Recognition of UPF0102 protein Deba_3162 by a helical minibinder

A lysine stands on a strand of the bacterial UPF0102 protein Deba_3162, placing a positive charge beside a patch of hydrophobic side chains. This case follows a minibinder of 94 residues directed at that site. All effects on binding described here are judgments computed from predicted structures of the interface, so neither structures nor outcomes are measured.

The target sequence is: MPRPRLGEEAEALARGRLEALGMRVVGANVRTTAGELDLIAWDGDVLVFVEVKGRSGAACGLPEEAVDARKRRRLAQAAQAYLAGAPGPPVCRFDVVAVDLAAGGARVRHLPDAFRPGD

The starting binder sequence is: MREELRRLVEEKIAEAEKILEAGEDLYDPKTREKLRKIAREIIRLAQKVAEEDPSLADIAEALIFDADLLQYARTKEELKEGIEALKEHRAALQ

Folding the sequences together gives this model.
């Protein structure tokens, strides 16, 4: 059985939205010692870590987890691990892209600067 | 559990509408905390409902998704969209 494709569709739509906004996607599904980062993109000189939240409304699995304090902390740790391999620390930001595939269409919402480490 | 979730969502929609109507600054830490608390309450109950009653799992997922839209909103338009999403999915709890 092929795996559910919600995450692939949501990430593709999120990437397209970020690129349409002029951001330059430089990483996807990047594994670090502290976890996985969905998308990484430059918005000018700002390095943006993008969490993609998708839903289909279909009965195809467990509900997707909220981006709560625990998830935010894990994302911050993964971002730090990613940066440890790079020269000089850039200015960083965390965005959320919410992708709703329910009801026969795709609705993509980009939520820039969604949270900050320590929130 | 369906009715408990519906009443909570109604209450939280009203709270979020007050923030929108008051024109609160969505970068103010106090306002951010209000929105996080609203979202946390929806998420907690929706998760509990989904665990205890699988027939409500799809609507619980939708409400969790909406709660994230709400808590991460940085503009009035984004806050309004989260509120409207909650209203749409609340109707499915009838």

The binder initially meets the target mainly through its third helix, where its Asp68 forms a salt bridge with that lysine, Lys53. Each trial makes replacements in the baseline, the best design so far, and is compared with it. Replacements always refer to the binder.

Trial 1 is Asp58Asn+Ala62Asp, in the third helix. Asp58 grazes the target's Arg55, Gly57, Ala58 and Ala59, while Ala62 just reaches Arg55. Predicted affinity falls sharply. The variant cannot be placed reliably on the target, so no contacts reveal which replacement is responsible.

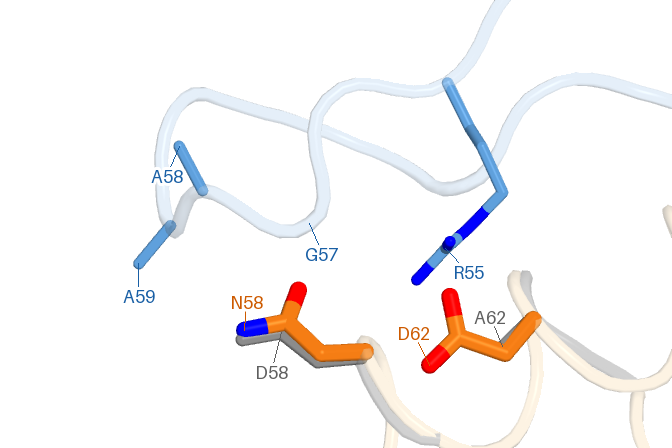
Asp58Asn+Ala62Asp overlaid on the baseline pose, with old side chains gray, new ones orange, and target Arg55, Gly57, Ala58 and Ala59 blue. Throughout, dashed lines are the polar contacts of just the one model drawn; the text counts only contacts that most of the models share.

Trial 2 makes Glu78Asp+Ala85Glu in the fourth helix, where Glu78 rests against target Leu111 and Ala85 has no regular partner. The pair is expected to enhance affinity and enters the baseline. Asp78 keeps the Leu111 contact, and Glu85 forms a salt bridge with target Arg107. That charge pairing is a plausible source of the gain, although neither replacement is tested alone.

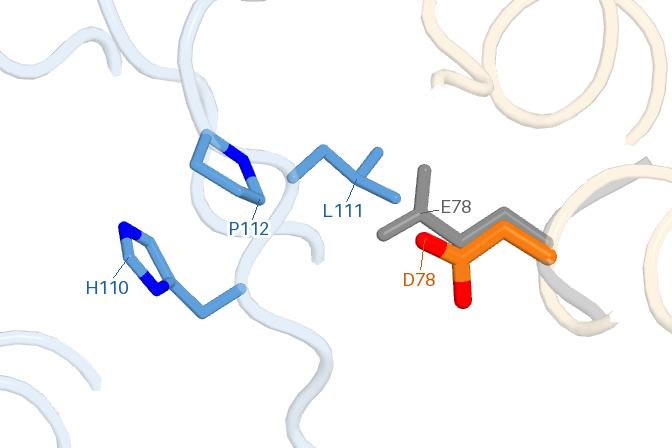
Glu78Asp beside target His110, Leu111 and Pro112.

Trial 3, Ala62Asp+Leu69Ser, changes the alanine near target Arg55 and a third-helix leucine lying against target Arg109. The variant is predicted to bind worse. The binder shifts, with Asp62 pairing with Arg55 but also approaching the target's Asp100, while Ser69 makes only glancing contacts. Charge repulsion and lost hydrophobic packing may both contribute.

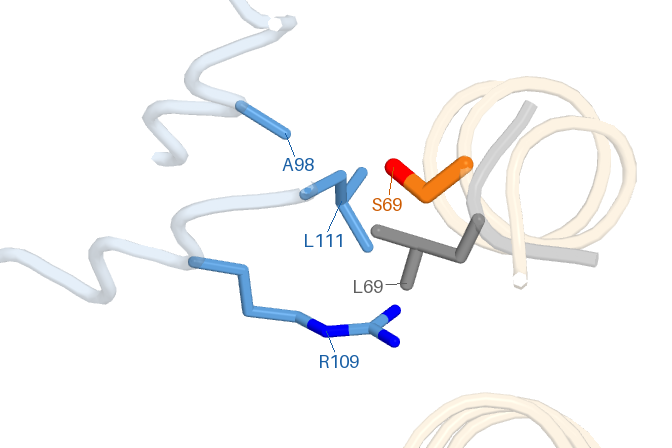
Leu69Ser with target Ala98, Arg109 and Leu111.

Trial 4, Tyr27Gln, replaces a loop tyrosine that brushes target Asp113 and Arg116. It is expected to reduce affinity greatly. Gln27 holds no lasting contact with the target. The ring may help seat the binder's loop, but its light contacts do not explain so large a loss.

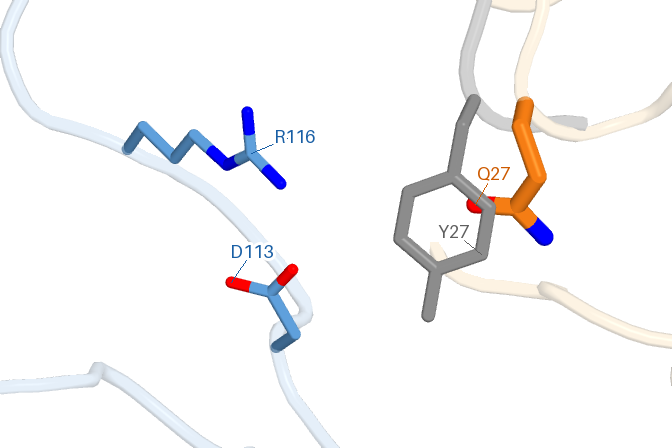
Tyr27Gln with target Asp113 and Arg116.

Trial 5 is Tyr72Asn, at a third-helix position nestled among the target's Val96, Leu111, Ala114 and Phe115. Predicted affinity drops steeply, and no dependable binding arrangement emerges. A short, polar amide probably cannot cover this hydrophobic patch as the aromatic ring does.

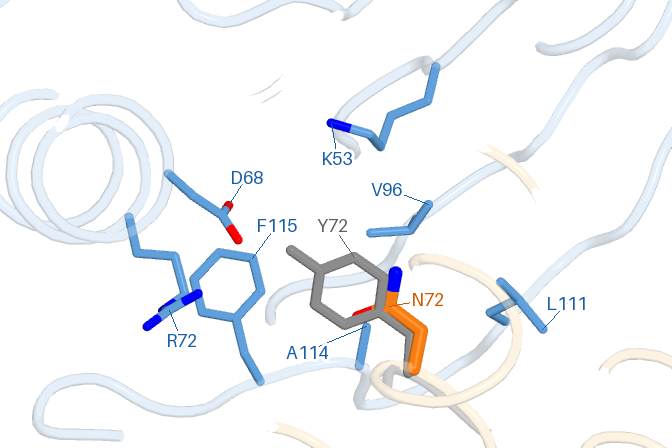
Tyr72Asn overlaid on the baseline pose, among target residues including Val96, Leu111, Ala114 and Phe115.

Trial 6 introduces Ala39Arg in the second helix, where the alanine makes no consistent target contact. Predicted affinity rises, and the replacement is carried forward. Arg39 only skims target Ala66 and Val67, while elsewhere binder Tyr27 gains a hydrogen bond to target Asp113. The benefit may come from a small adjustment of the interface or from attraction to nearby target acids, but the direct contacts leave this open.

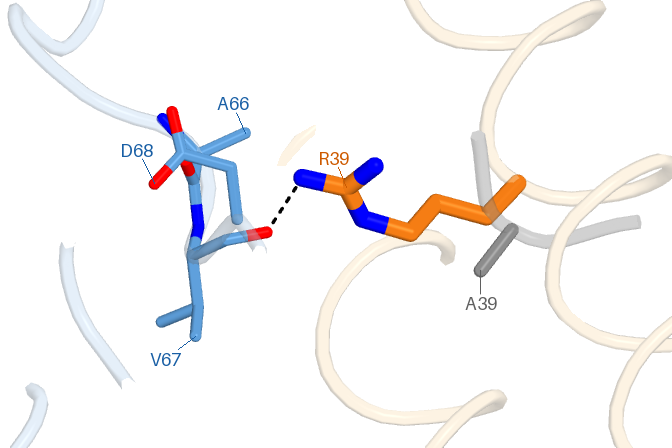
Ala39Arg near target Ala66, Val67 and Asp68.

Trial 7, Glu21Ala+Thr75Ser, alters the first helix and the loop after the third, at positions that do not engage the target. Predicted affinity is essentially unchanged, and the baseline stays. Neither new residue finds a partner, which probably accounts for the indifference.

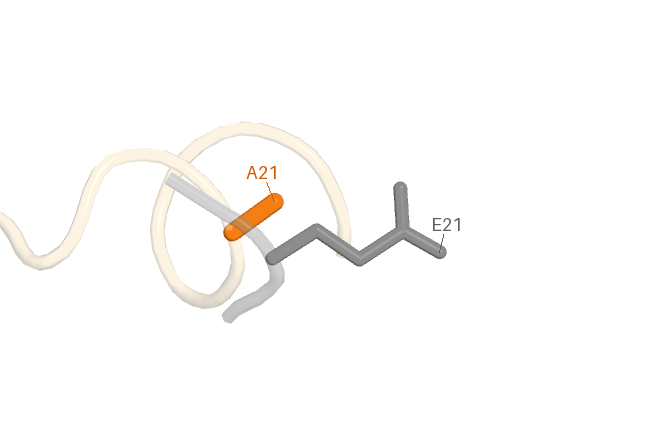
Glu21Ala, with no target residue near enough to be drawn.

Trial 8 combines Glu61Lys+Tyr72Leu in the third helix. Glu61 pairs with target Arg55 and lies against Pro63, while Tyr72 covers the hydrophobic patch and target Val67. The variant is predicted to bind far worse, and its placement is uncertain. Lysine would face a like charge and leucine lacks the ring's broad surface, so either could be at fault.

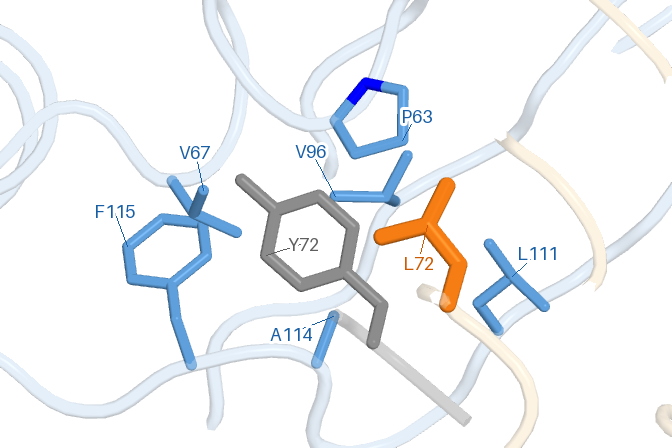
Tyr72Leu with target Pro63, Val67, Val96, Leu111, Ala114 and Phe115.

Trial 9 makes Tyr72Ile alone, changing the same ring over the same patch. A large fall in predicted affinity follows, again without a trustworthy model of the complex. Together with the asparagine and leucine variants, this suggests that hydrophobicity is not enough and that the site needs the reach or flat shape of tyrosine.

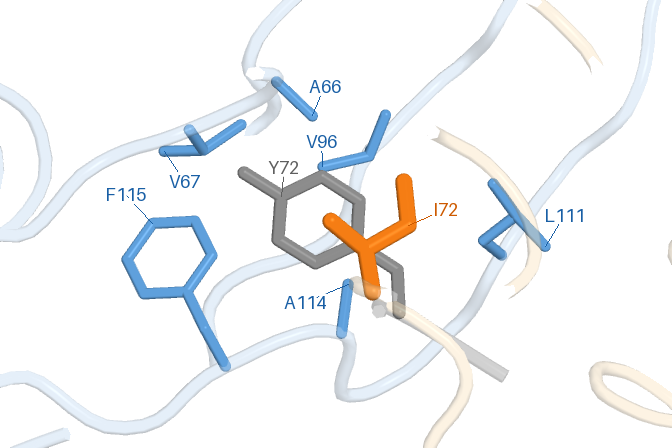
Tyr72Ile with target Ala66, Val67, Val96, Leu111, Ala114 and Phe115.

Trial 10, Glu81Ile+Glu85Ser, replaces fourth-helix glutamates that form salt bridges with target Arg109 and Arg107, respectively. It is expected to reduce affinity. Ile81 still leans on Arg109 but cannot complement its charge, and Ser85 loses touch with the target. New salt bridges from the binder's second helix apparently do not compensate.

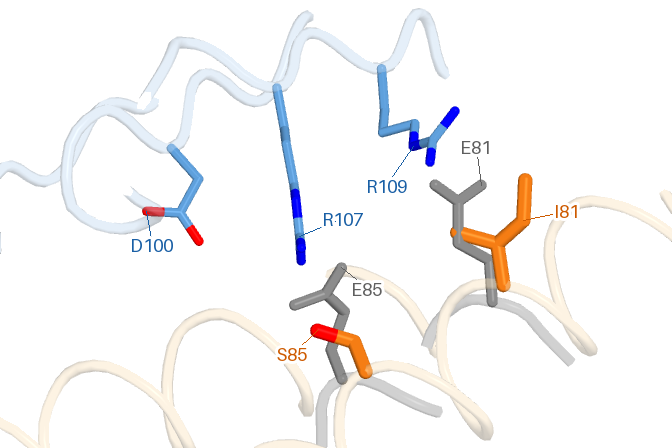
Glu81Ile+Glu85Ser opposite target Asp100, Arg107 and Arg109.

Trial 11 is Tyr27Glu+Asp68Ser. Binder Tyr27 hydrogen-bonds to target Asp113 and rests on Arg116, while binder Asp68 pairs with target Lys53 and touches Ala66. Predicted affinity falls a long way, with no well-defined pose. Placing an acid near Asp113 and depriving Lys53 of its partner are both plausible causes.

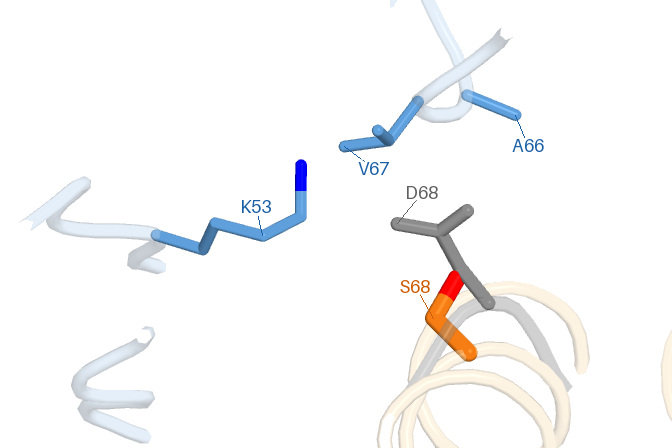
Asp68Ser overlaid on the baseline pose, with target Lys53, Ala66 and Val67.

Trial 12 puts Ala50Arg into the second helix, at a position with no steady partner on the target. The result is predicted to bind much worse. Arg50 finds no partner either, and binder Ile64, Asp68 and Tyr72 lose packing against target Pro63, Ala66 and Leu111, respectively. The effect looks indirect, perhaps because the bulky side chain disturbs the binder's own helices.

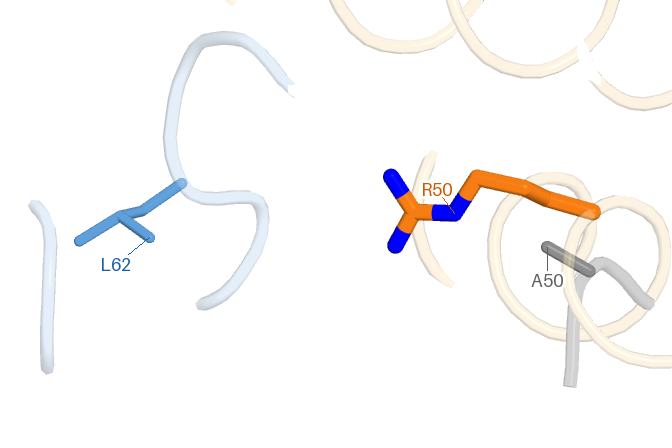
Ala50Arg with target Leu62.

Trial 13 makes Phe65Gln+Leu69Met in the middle of the third helix. Phe65 lies across the target's Lys53, Gly54, Arg55 and Ala98, and Leu69 meets its Lys53, Ala98 and Leu111. The pair is expected to reduce affinity severely, and the binder has no reliable position. Glycine leaves room on a strand for a flat ring, which glutamine would probably fill poorly, though the methionine may share the blame.

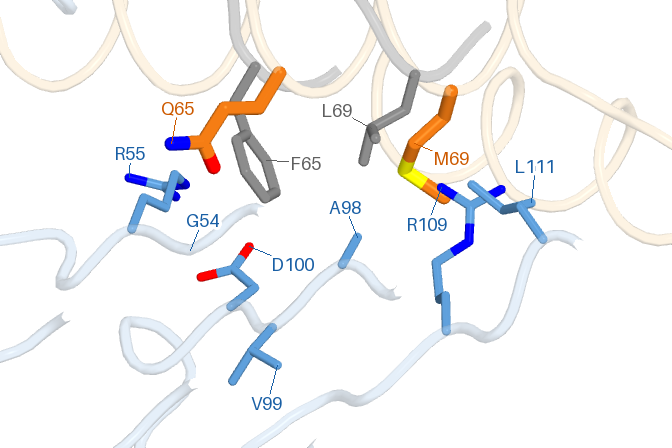
Phe65Gln+Leu69Met overlaid on the baseline pose, with target residues including Gly54, Arg55, Ala98 and Leu111.

Trial 14, Arg74Asp, reverses a charge in the loop after the third helix. Arg74 hydrogen-bonds to the backbone of target Asp113 and pairs with Asp119, although it also sits near the target's positive Arg116. Predicted affinity plunges, leaving no credible pose. Aspartate cannot donate that hydrogen bond and would repel Asp119, which likely outweighs any attraction to Arg116.

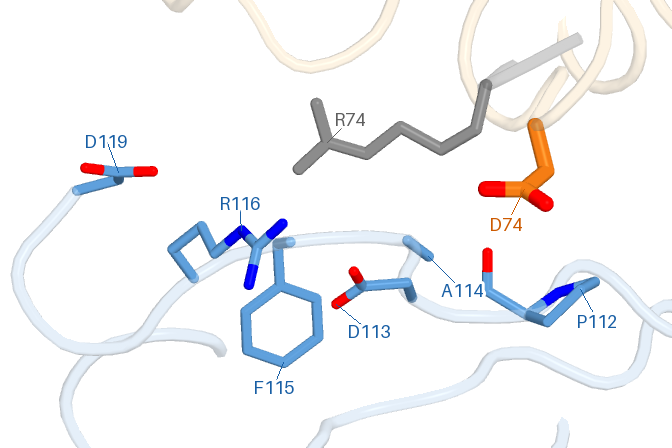
Arg74Asp beside target residues including Asp113, Arg116 and Asp119.

Trial 15 is Asp68Tyr+Asp78Ile. Binder Asp68 is the partner of target Lys53, and Asp78 touches target Leu111 and makes a backbone hydrogen bond with Arg109. This variant is predicted to bind worse. Tyr68 lies against Lys53 and hydrogen-bonds to the target's own Asp68, while Ile78 retains only the Leu111 contact. The new contacts seem a poor exchange for the salt bridge and hydrogen bond given up.

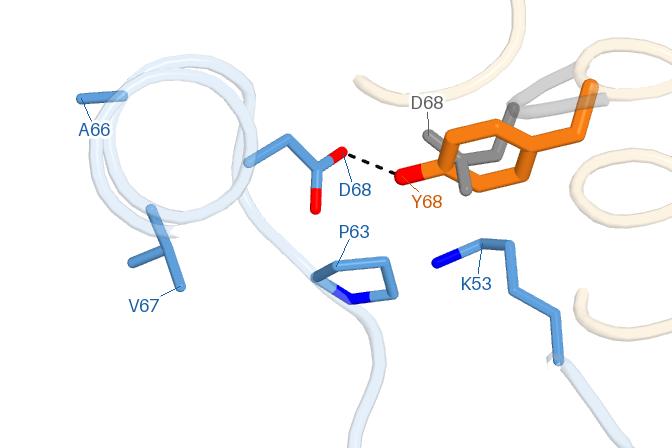
Binder Asp68Tyr with target Lys53, Pro63, Ala66, Val67 and Asp68.

Trial 16, Asp58Glu+Asp68Glu, lengthens two third-helix acids, the first now hydrogen-bonded to the backbone of target Ala59 and the second paired with Lys53. Predicted affinity holds about level, so the baseline is retained. Glu58 settles against target Gly57, and Glu68 only grazes Lys53. Keeping negative charge in these places may matter more than the exact geometry of the contacts.

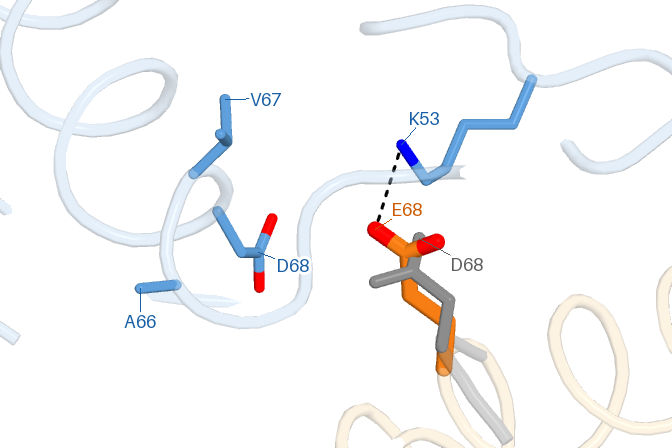
Binder Asp68Glu with target Lys53, Ala66, Val67 and Asp68.

Trial 17 makes Ala57Arg+Ala60Ile early in the third helix, where neither alanine regularly meets the target. Predicted affinity falls. Ile60 packs against target Leu62, and Arg57 just reaches the same residue. These added contacts do not explain the loss.

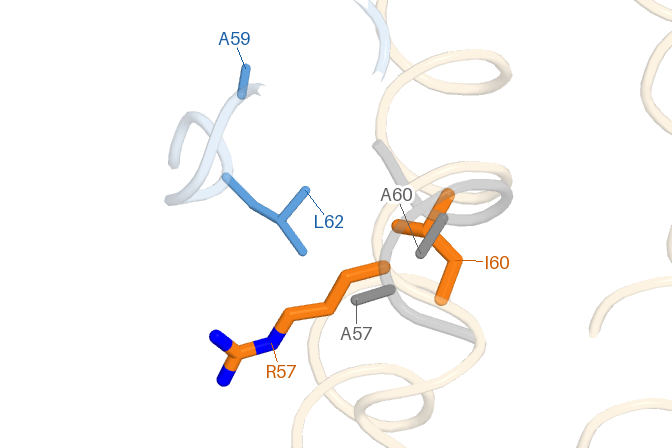
Ala57Arg+Ala60Ile near target Ala59 and Leu62.

Trial 18, Ala73Glu+Thr75Ser, changes two residues without stable target contacts in the loop between the third and fourth helices. The variant is predicted to bind better and becomes the baseline. Glu73 forms a salt bridge with target Arg109 and lies against Leu111, while binder Arg39 now pairs with target Glu65 and Asp68. Ser75 remains unengaged and was part of a neutral pair earlier, so Glu73 is the likelier contributor, though it is not tested alone.

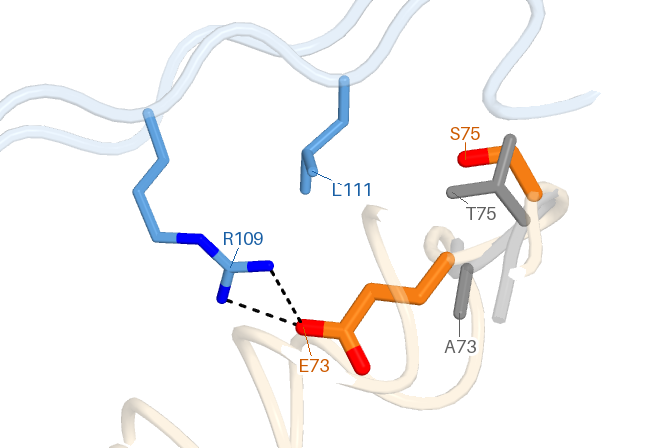
Ala73Glu+Thr75Ser with target Arg109 and Leu111.

Trial 19 is Arg36Ala+Asp78Gln. Arg36, in the second helix, brushes target Glu65, and Asp78 contacts target Arg109 and Leu111. No appreciable change in affinity is predicted, and the baseline stands. Gln78 preserves the backbone hydrogen bond and Leu111 packing and also reaches target Pro112, while Ala36 remains marginal. Neither original charge appears essential.

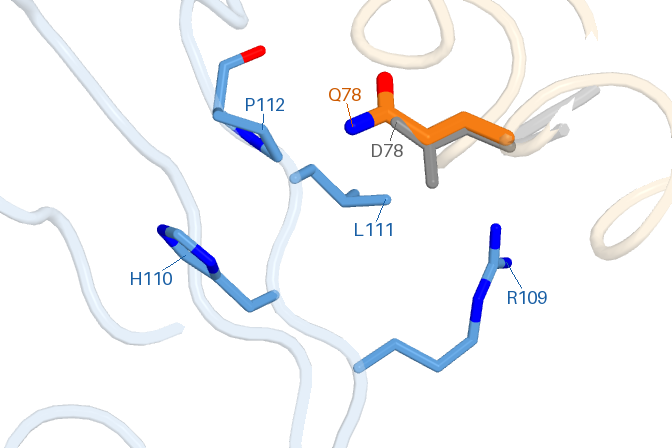
Asp78Gln with target Arg109, His110, Leu111 and Pro112.

The best design overall is that of trial 18, carrying Ala39Arg+Ala73Glu+Thr75Ser+Glu78Asp+Ala85Glu. It is predicted to bind far better than the starting binder, and its interface is modelled with confidence.

Its sequence is: MREELRRLVEEKIAEAEKILEAGEDLYDPKTREKLRKIRREIIRLAQKVAEEDPSLADIAEALIFDADLLQYERSKEDLKEGIEELKEHRAALQ

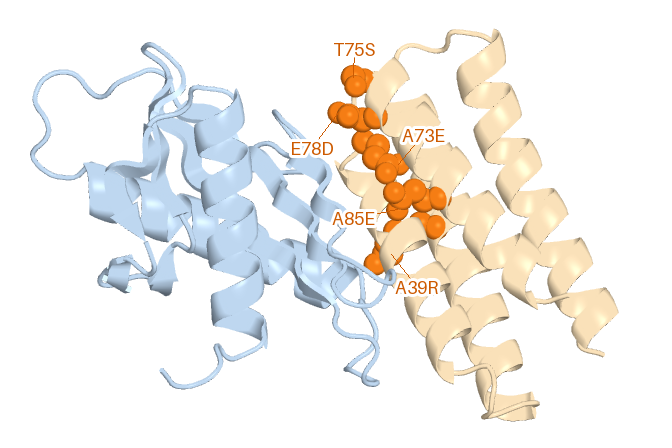
The whole final complex, with the target pale blue, the binder pale orange and the side chains that differ from the start as orange spheres.

For this target, the predictions favor an aromatic center surrounded by complementary charges. The center is the binder's Tyr72 on the target patch of Val96, Ala114 and Phe115, together with Phe65 across the target strand at Gly54 and Leu69 against target Ala98 and Leu111. The evidence for the latter two binder residues comes only from combined replacements. In the binder's loops, tyrosine at 27 and arginine at 74 are favored for engaging the target segment from Asp113 to Asp119.

Around this center, the predictions favor an acid at binder position 68 facing target Lys53, acids at 58 and 61 near target Arg55, and glutamates at 73, 81 and 85 facing target Arg109 and Arg107. Arginine at binder position 39 suits the target's Glu65 and Asp68, while position 78 appears to accept either aspartate or glutamine. The predictions argue against small polar or aliphatic substitutes for Tyr72, removal of the rings at 27 and 65, reversal of paired charges, an acid at 62, and bulky side chains in place of the binder's alanines at 50, 57 and 60.